# Nanobody substitutions against a CC_3452 family protein

The target is a CC_3452 family protein from Sphingomonadales, or possibly one domain of it.

Target sequence: MEESFMLRAATLSLAFVAAPTFAQSYYHAEPEVQPAQARFLVRENIWRCDSRACQSARTAARPAIVCQTLVREVGRLRSFSVEGRAFAAEELESCNMRARQN

Starting nanobody, numbered sequentially along the chain: EVQLVESGGGLVQPGGSLRLSCAASGFTFSIYAMAWFRQAPGKEREGVSGIIIVFGDTYYADSVKGRFTISSDNAKNTVYLQMNSLRPEDTAVYYCARLVRAVVGELDPKYVDYWGKGTLVTVSS

This is the structural model for those sequences.
Amino acid sequence: MEESFMLRAATLSLAFVAAPTFAQSYYHAEPEVQPAQARFLVRENIWRCDSRACQSARTAARPAIVCQTLVREVGRLRSFSVEGRAFAAEELESCNMRARQN
Amino acid sequence: EVQLVESGGGLVQPGGSLRLSCAASGFTFSIYAMAWFRQAPGKEREGVSGIIIVFGDTYYADSVKGRFTISSDNAKNTVYLQMNSLRPEDTAVYYCARLVRAVVGELDPKYVDYWGKGTLVTVSS
Repeated sequence: MEESFMLRAATLSLAFVAAPTFAQSYYHAEPEVQPAQARFLVRENIWRCDSRACQSARTAARPAIVCQTLVREVGRLRSFSVEGRAFAAEELESCNMRARQN
Repeated sequence: EVQLVESGGGLVQPGGSLRLSCAASGFTFSIYAMAWFRQAPGKEREGVSGIIIVFGDTYYADSVKGRFTISSDNAKNTVYLQMNSLRPEDTAVYYCARLVRAVVGELDPKYVDYWGKGTLVTVSS
């Protein structure tokens, strides 16, 4: 059924995609402004966002780099956590400064 | 080593169809986004379509919406571009690309870190 014209019918490959969501909770971020796009890729990080927070799985990059690349995409963060451990205020501000730089 | 190998190009009449394939290797396919770009003679390379593999979210340039469909088969590490209702202006070399950034409305070559060698599509009467 996948080769049909205009059909996204196979689109309903189904709802069982939910499992990867739980595996991708290594990073937790709360943007100051809700991101325009709920699901996106920045470098090797796949981000899934809801109205308040974004989550992503662990990747090879160091957490500080992950934070910096995220803020370039979604703007400043109110918080950024690695395995539930939040960045201290200084670490977070250092990350957020990348949102101002071009 | 990352490799992207396109196939499926050829000569087709206006109104016809072609299906391009891009076999990917050398990286963890599911955590990336993939795209098709094209370059007509004397023109800049432009984005055609993109897909975020793990989500299945798809993106299309306005000029191809409704005619082209991007899809993937994760088991085969392969991305497809089904091209229907082809027009002479679709004539170009089509390139498979791996994206380092995939957001709505942004199929820009600067977000590509690996290109395939390209496959030629010619649409002529």

Every structure and binding effect here, however believable, is computed and has not been measured.

## V54F and R101G

With V54F in CDR2 and R101G in CDR3, the variant is expected to be a weaker binder than the starting design, which remains the incumbent. Originally, the binder's Val54 rests against target Ile46, and its Arg101 forms a salt bridge with target Glu73. The variant cannot be placed reliably on the target. Phenylalanine may crowd Ile46, while glycine removes a whole side chain and may loosen the loop, but the two effects cannot be separated.

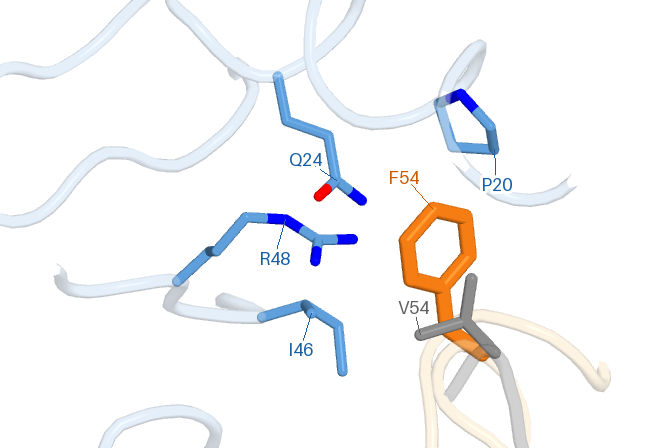
V54F, laid onto the earlier design's pose near target Ile46 and Arg48, with the old side chain gray, the new one orange and target residues blue. Here and below, any dashes link polar atoms that lie close in one sampled model; a bond that most other predictions lack is treated as absent in the text.

## F55L and D57S

Computed binding goes down when F55L and D57S are made together in CDR2. In the incumbent, Phe55 lies against target Arg39, Ile46 and Arg48, and Asp57 pairs its charge with Arg39. Leucine lacks the flat ring that suits arginine side chains, and serine cannot form a salt bridge. Either loss could explain why the variant has no dependable binding mode.

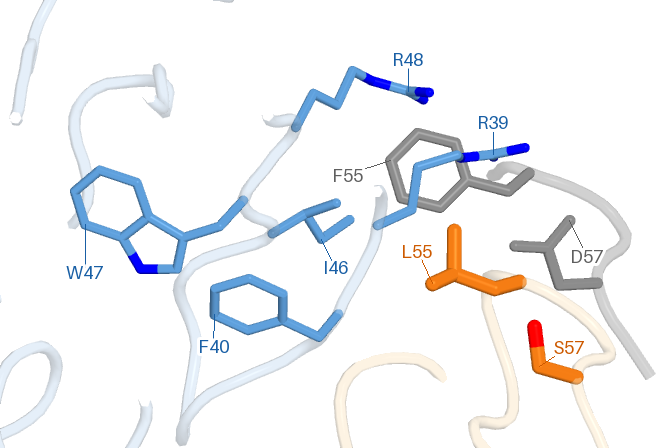
F55L and D57S beside target Arg39, Ile46 and Arg48.

## A102I

The modelled interface deteriorates with A102I in CDR3. The binder's Ala102 makes a backbone-to-backbone hydrogen bond with Leu41, on a target strand, and also nestles against that residue. Such pairing holds the chains close, so a branched isoleucine may be hard to accommodate. The variant's position is too uncertain to confirm a clash, and alanine stays.

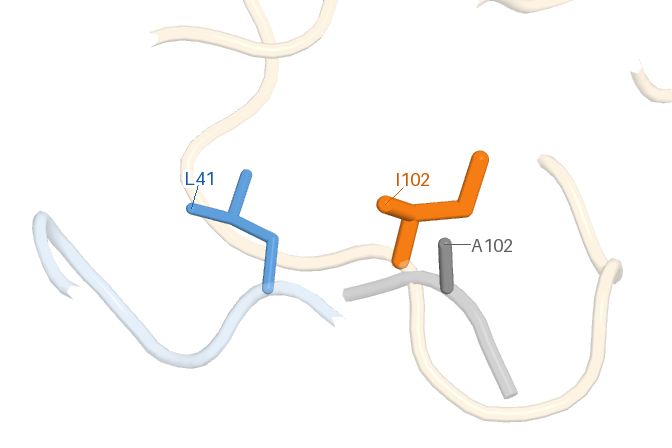
A102I next to target Leu41.

## V103N

V103N, one residue further along CDR3, is expected to give a weaker binder. The incumbent's Val103 only grazes target Gln37, Phe40 and Glu73, yet with asparagine no trustworthy complex emerges. Valine favors an extended backbone and offers a nonpolar surface to Phe40. A polar amide may serve less well in both respects.

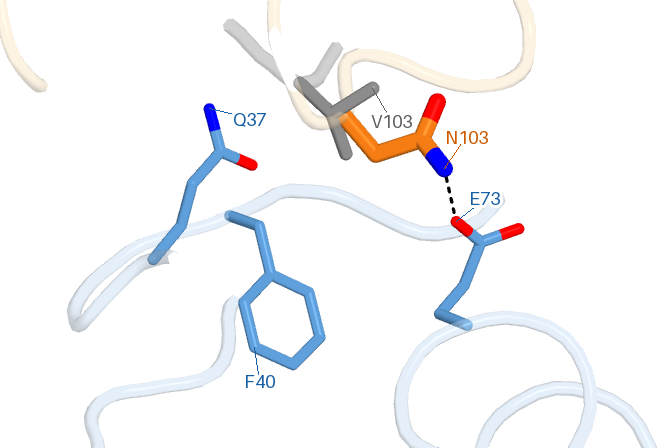
V103N among target Gln37, Phe40 and Glu73.

## V103P

With V103P at the same position, computed binding also goes down. Valine's light contacts give way to an unresolved binding mode. Proline is nonpolar, so polarity cannot account for both substitutions. Its ring restricts the backbone right beside the pairing between binder Ala102 and target Leu41, which suggests that valine may be kept for the loop shape it supports.

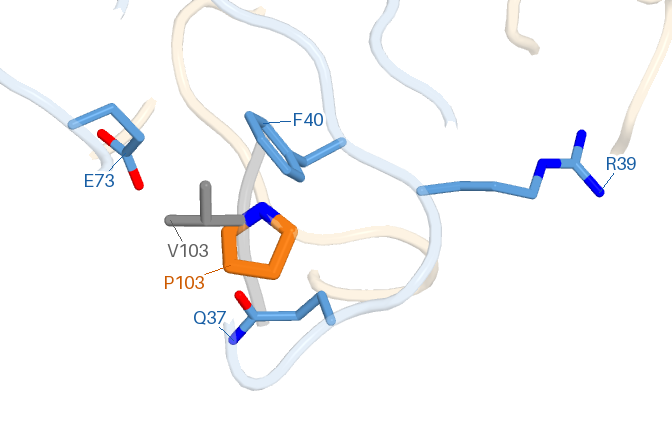
V103P with target Gln37, Arg39, Phe40 and Glu73.

## F55W

Enlarging the CDR2 ring through F55W makes the modelled interface deteriorate. Tryptophan could in principle cover target Arg39, Ile46 and Arg48 as Phe55 does, but the variant finds no convincing position. Aromatic character alone seems insufficient, perhaps because the fused rings are too wide for this site.

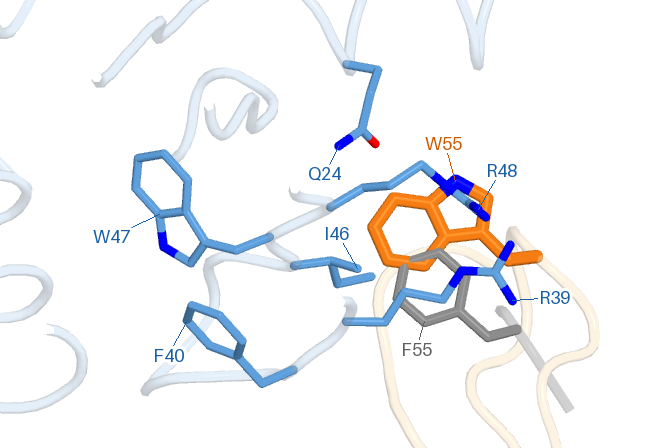
F55W near target Arg39, Phe40, Ile46 and Arg48.

## F55H

The F55H variant is likewise expected to be a weaker binder, and its placement is unreliable. Histidine is smaller and more polar than phenylalanine, offering less nonpolar surface to target Ile46 and the stems of Arg39 and Arg48. Taken with the other substitutions at 55, this suggests a preference for a hydrophobic ring of phenylalanine's size.

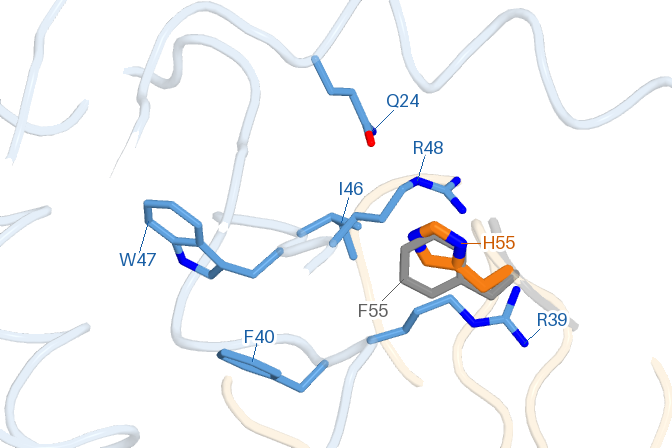
F55H, laid onto the earlier design's pose by target Arg39, Ile46 and Arg48.

## A33W

For A33W in CDR1, computed binding goes down. The binder's Ala33 just brushes target Leu41, and the tryptophan variant gives no pose firm enough to interpret. A light contact need not mean spare room: this position lies at the base of the binding loops, where a large side chain could displace its neighbors.

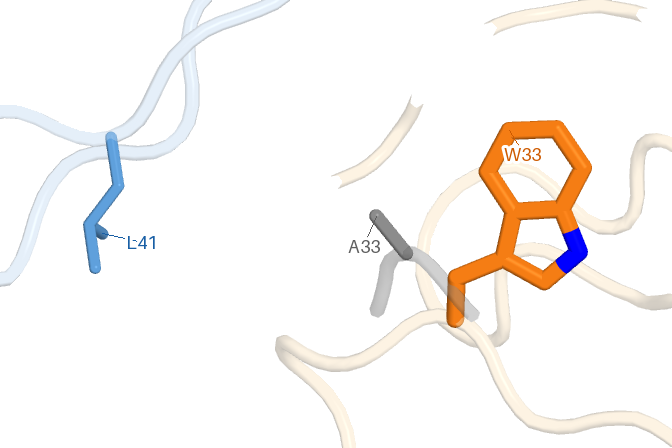
A33W beside target Leu41.

## A102Y

The modelled interface deteriorates under A102Y. Alanine's backbone bond and close fit with target Leu41 are replaced by an uncertain arrangement. Tyrosine is shaped very differently from the isoleucine tried here, so their shared bulk is the likelier problem. The starting design is still the incumbent.

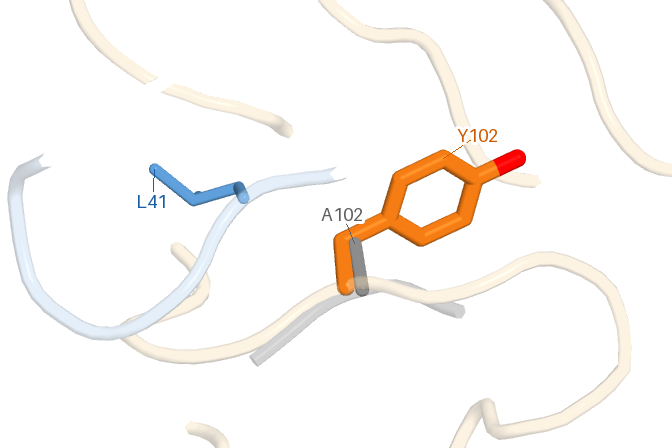
A102Y next to target Leu41.

## I31F

I31F in CDR1 leaves computed binding essentially unchanged and is not carried forward. Ile31 makes glancing contacts with target Leu41, Glu44 and Ile46, and Phe31 keeps only those with Leu41 and Ile46. The neighboring binder residue Tyr32 also loses its hydrogen bond to Glu44. The added ring appears to find little to grip, and that hydrogen bond seems dispensable in this setting.

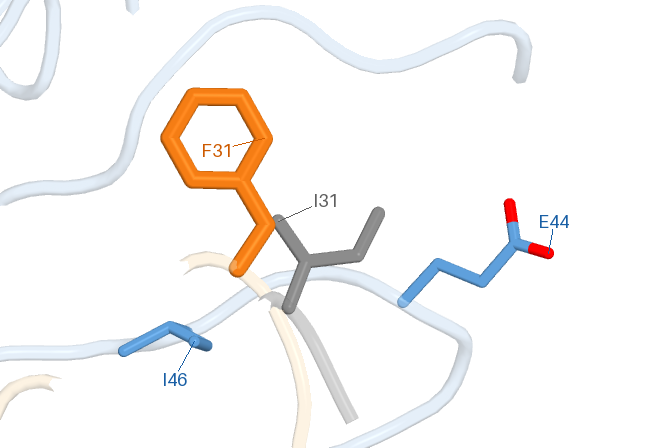
I31F near target Glu44 and Ile46.

## Y32G and I52F

Combining Y32G in CDR1 with I52F in CDR2 yields what is expected to be a weaker binder. In the incumbent, Tyr32 leans on target Glu44 and hydrogen-bonds to it, while Ile52 sits in loose contact with Gln37, Arg39, Phe40, Leu41 and Ile46. Glycine leaves nothing to reach Glu44, and phenylalanine may overfill the space facing the target strand. The variant has no reliable pose, and neither substitution can be singled out.

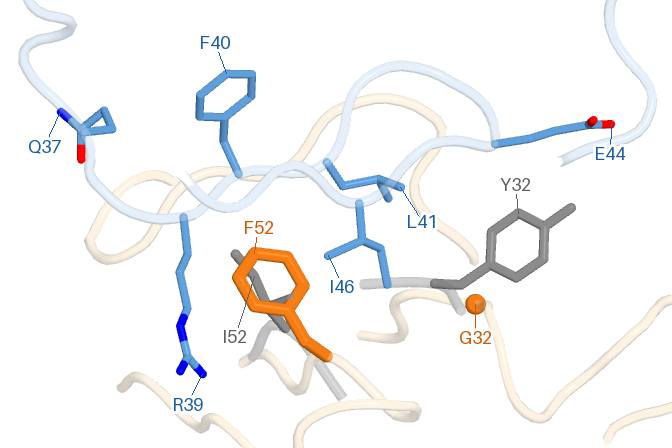
I52F and Y32G with target Arg39, Phe40, Leu41, Glu44 and Ile46.

## I31Q and V100S

Computed binding goes up with I31Q in CDR1 and V100S in CDR3, and this variant becomes the incumbent. Gln31 skims target Leu41 and Ile46, without isoleucine's faint contact with Glu44. Ser100 keeps the backbone-to-backbone hydrogen bond that valine made with target Arg43. Elsewhere, binder Ala102 and Val104 lose their close packing against Leu41 and Gln37, respectively.

These contacts do not explain the gain. Both substitutions put polar side chains near the target's charged Arg43–Glu44 loop, which may suit it better, but neither can be credited alone.

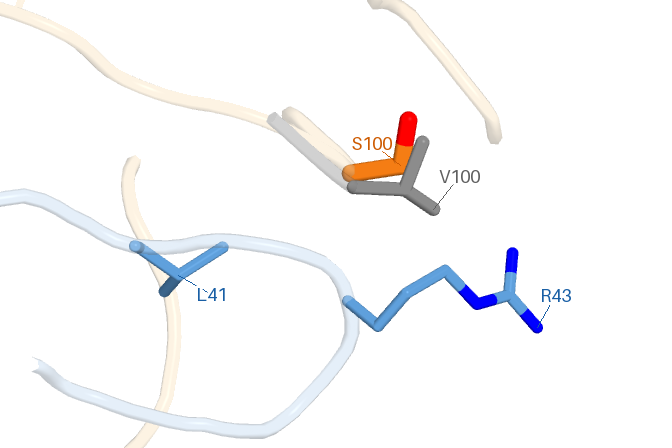
V100S beside target Leu41 and Arg43.

## Y32R

With Y32R in CDR1, the modelled interface improves greatly, making this variant the new incumbent. Tyr32 lay against target Glu44 and hydrogen-bonded to it, whereas Arg32 makes only light contact with Leu41, Arg43 and Glu44. The direct contacts therefore do not account for so large a change. A reasonable inference is that a flexible, positively charged side chain complements the acidic Glu44, although no salt bridge is evident in this model.

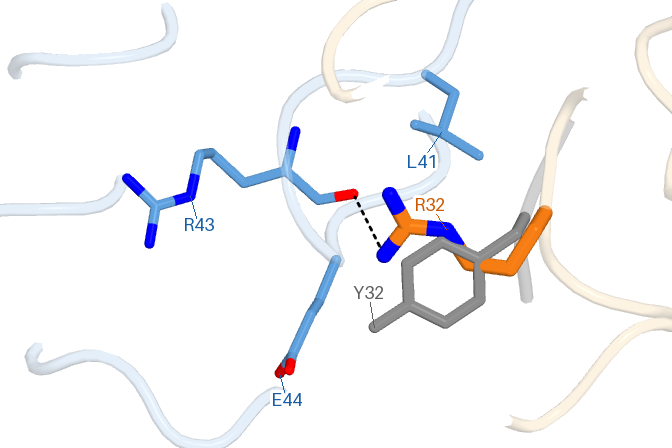
Y32R among target Leu41, Arg43 and Glu44.

## A102L

Made on the Arg32 incumbent, A102L is expected to give a much weaker binder and is set aside. Leu102 preserves the backbone bond to target Leu41, but its surroundings rearrange. Binder Ile52 now presses on Phe40, Val103 meets Glu73, and Val104 gains a backbone hydrogen bond to Gln37. Meanwhile, binder Phe55 loses its packing with Phe40, and Arg101 its packing with Glu73. The larger side chain may force a poorer overall fit, for which the new contacts do not compensate.

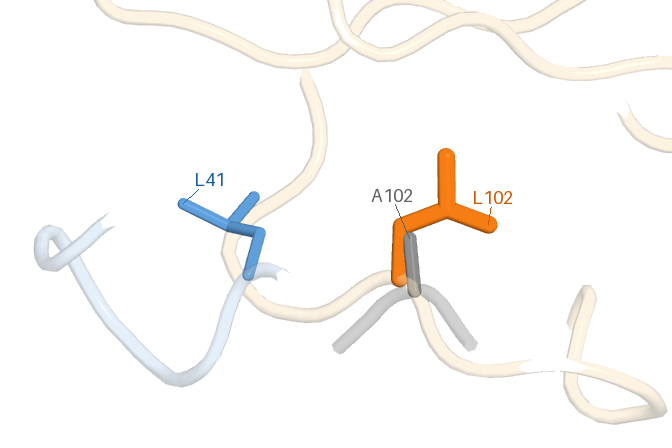
A102L next to target Leu41.

## R101Y

R101Y in CDR3 makes computed binding go up, and the variant takes over as incumbent. Arg101 lay along target Glu73 and formed a salt bridge with it. Tyr101 gives up the charge pair but stays against Glu73 and extends its contact to Phe40 and Val42. In CDR1, Gln31 now settles against target Glu44, and Arg32 against Arg43 and Glu44, with which it forms a salt bridge. Binder Phe55 loses its packing with Arg48.

Covering the nonpolar Phe40 and Val42 with a ring appears to be worth more than the old salt bridge. Together with the earlier glycine variant, this suggests that position 101 benefits from a substantial side chain, which need not be charged.

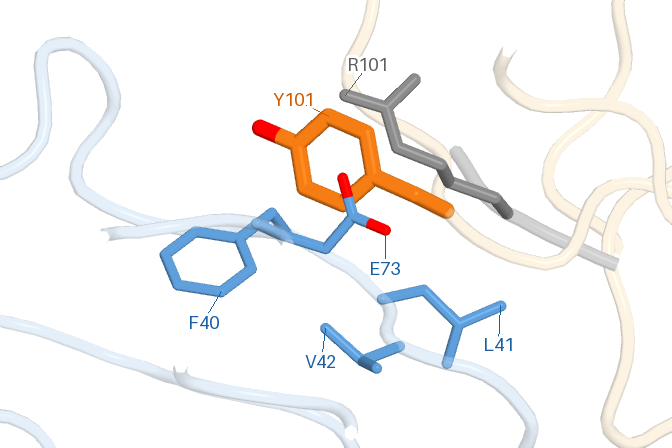
R101Y with target Phe40, Leu41, Val42 and Glu73.

## A102L and V104G

When A102L is paired with V104G in CDR3, computed binding holds about level, so the incumbent stays. Leu102 retains the backbone bond to target Leu41, and Gly104 grazes Gln37 much as valine did. The nanobody shifts on the target, however. Its Ile52 gains packing with Ile46, Phe55 regains Arg48, and Tyr101 hydrogen-bonds to Glu73, while Gln31 and Arg32 lose their close fit to the Arg43–Glu44 loop. Glycine may give CDR3 enough freedom to accommodate leucine, with gains and losses roughly cancelling.

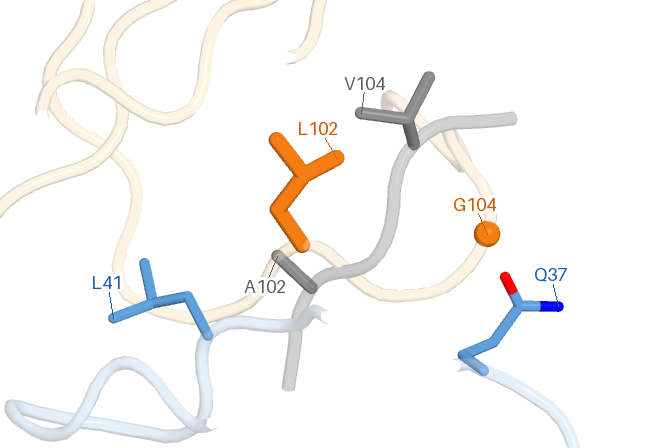
A102L and V104G near target Gln37 and Leu41.

## S30Y

The modelled interface deteriorates sharply with S30Y in CDR1. Neither serine nor tyrosine at this position makes lasting contact with the target, yet the binder's Ile52 and Val54 both lose their packing with target Leu41. The effect is presumably indirect, with the bulky ring disturbing how CDR1 and CDR2 sit together. Serine is retained.

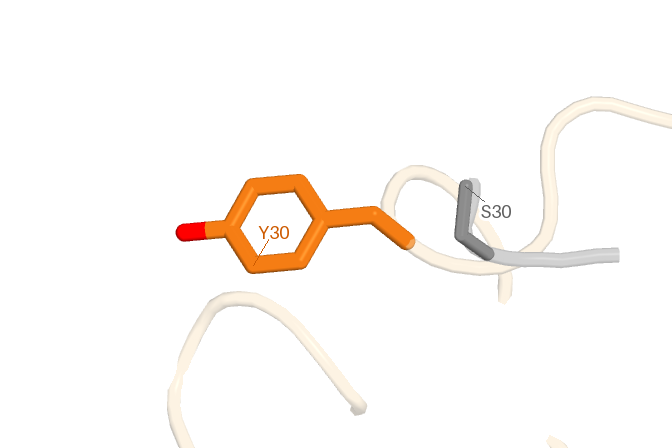
S30Y, with no target residue close enough to be drawn.

## A102L with Tyr101 present

Applied alone to the Tyr101 incumbent, A102L sends computed binding far down. The incumbent's Ala102 pairs its backbone with target Leu41, whereas the leucine variant cannot be positioned with confidence. This sequence differs from the A102L and V104G variant only in keeping Val104, so glycine there does appear to offset the cost of leucine. Without that allowance, every larger side chain tried at 102 is disfavored.

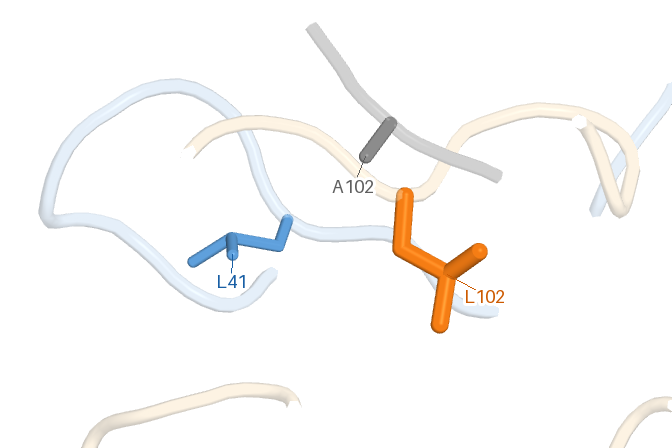
A102L beside target Leu41, on the design carrying Tyr101.

## What the target asks of a binder

The best design overall carries I31Q, Y32R, V100S and R101Y. It has a confidently modelled interface and is expected to be a much stronger binder than the starting nanobody.

Final sequence: EVQLVESGGGLVQPGGSLRLSCAASGFTFSQRAMAWFRQAPGKEREGVSGIIIVFGDTYYADSVKGRFTISSDNAKNTVYLQMNSLRPEDTAVYYCARLSYAVVGELDPKYVDYWGKGTLVTVSS

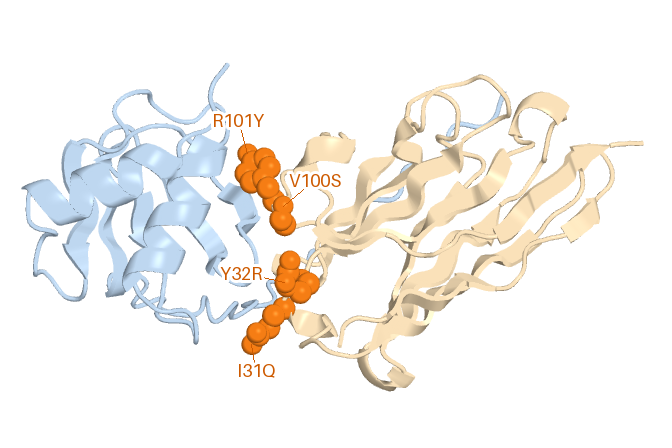
The whole final complex, with the target pale blue, the binder pale orange and the side chains that differ from the start as orange spheres.

The predictions favor a CDR3 that pairs its backbone with the target, from binder Ser100 to target Arg43 and from Ala102 to Leu41. Position 102 is best kept small. Beside it, an aromatic Tyr101 covers target Phe40, Val42 and Glu73, while Val103 meets Gln37 and Phe40 and is preferred to asparagine or proline.

In CDR1, they favor a long, positive side chain at 32, where arginine lies against target Arg43 and Glu44 and pairs with the latter's charge. Polar Gln31 also contacts Glu44, although its benefit is seen only together with Ser100.

In CDR2, the favored surface is mostly nonpolar. Binder Ile52 and Val54 cover target Leu41, Val54 also reaches Ile46, and Phe55 spans Arg39, Phe40 and Ile46. Acidic Asp57 adds a salt bridge to Arg39. Phenylalanine is preferred to tryptophan or histidine at 55, while the evidence for 52, 54 and 57 is less direct because each is changed only in a pair.

The predictions argue against extra bulk at binder positions 30, 33 and 102, even where a residue makes little or no contact. They favor preserving the backbone pairing, complementing the charges of target Arg39 and Glu44, and placing an aromatic ring over target Phe40 and Val42.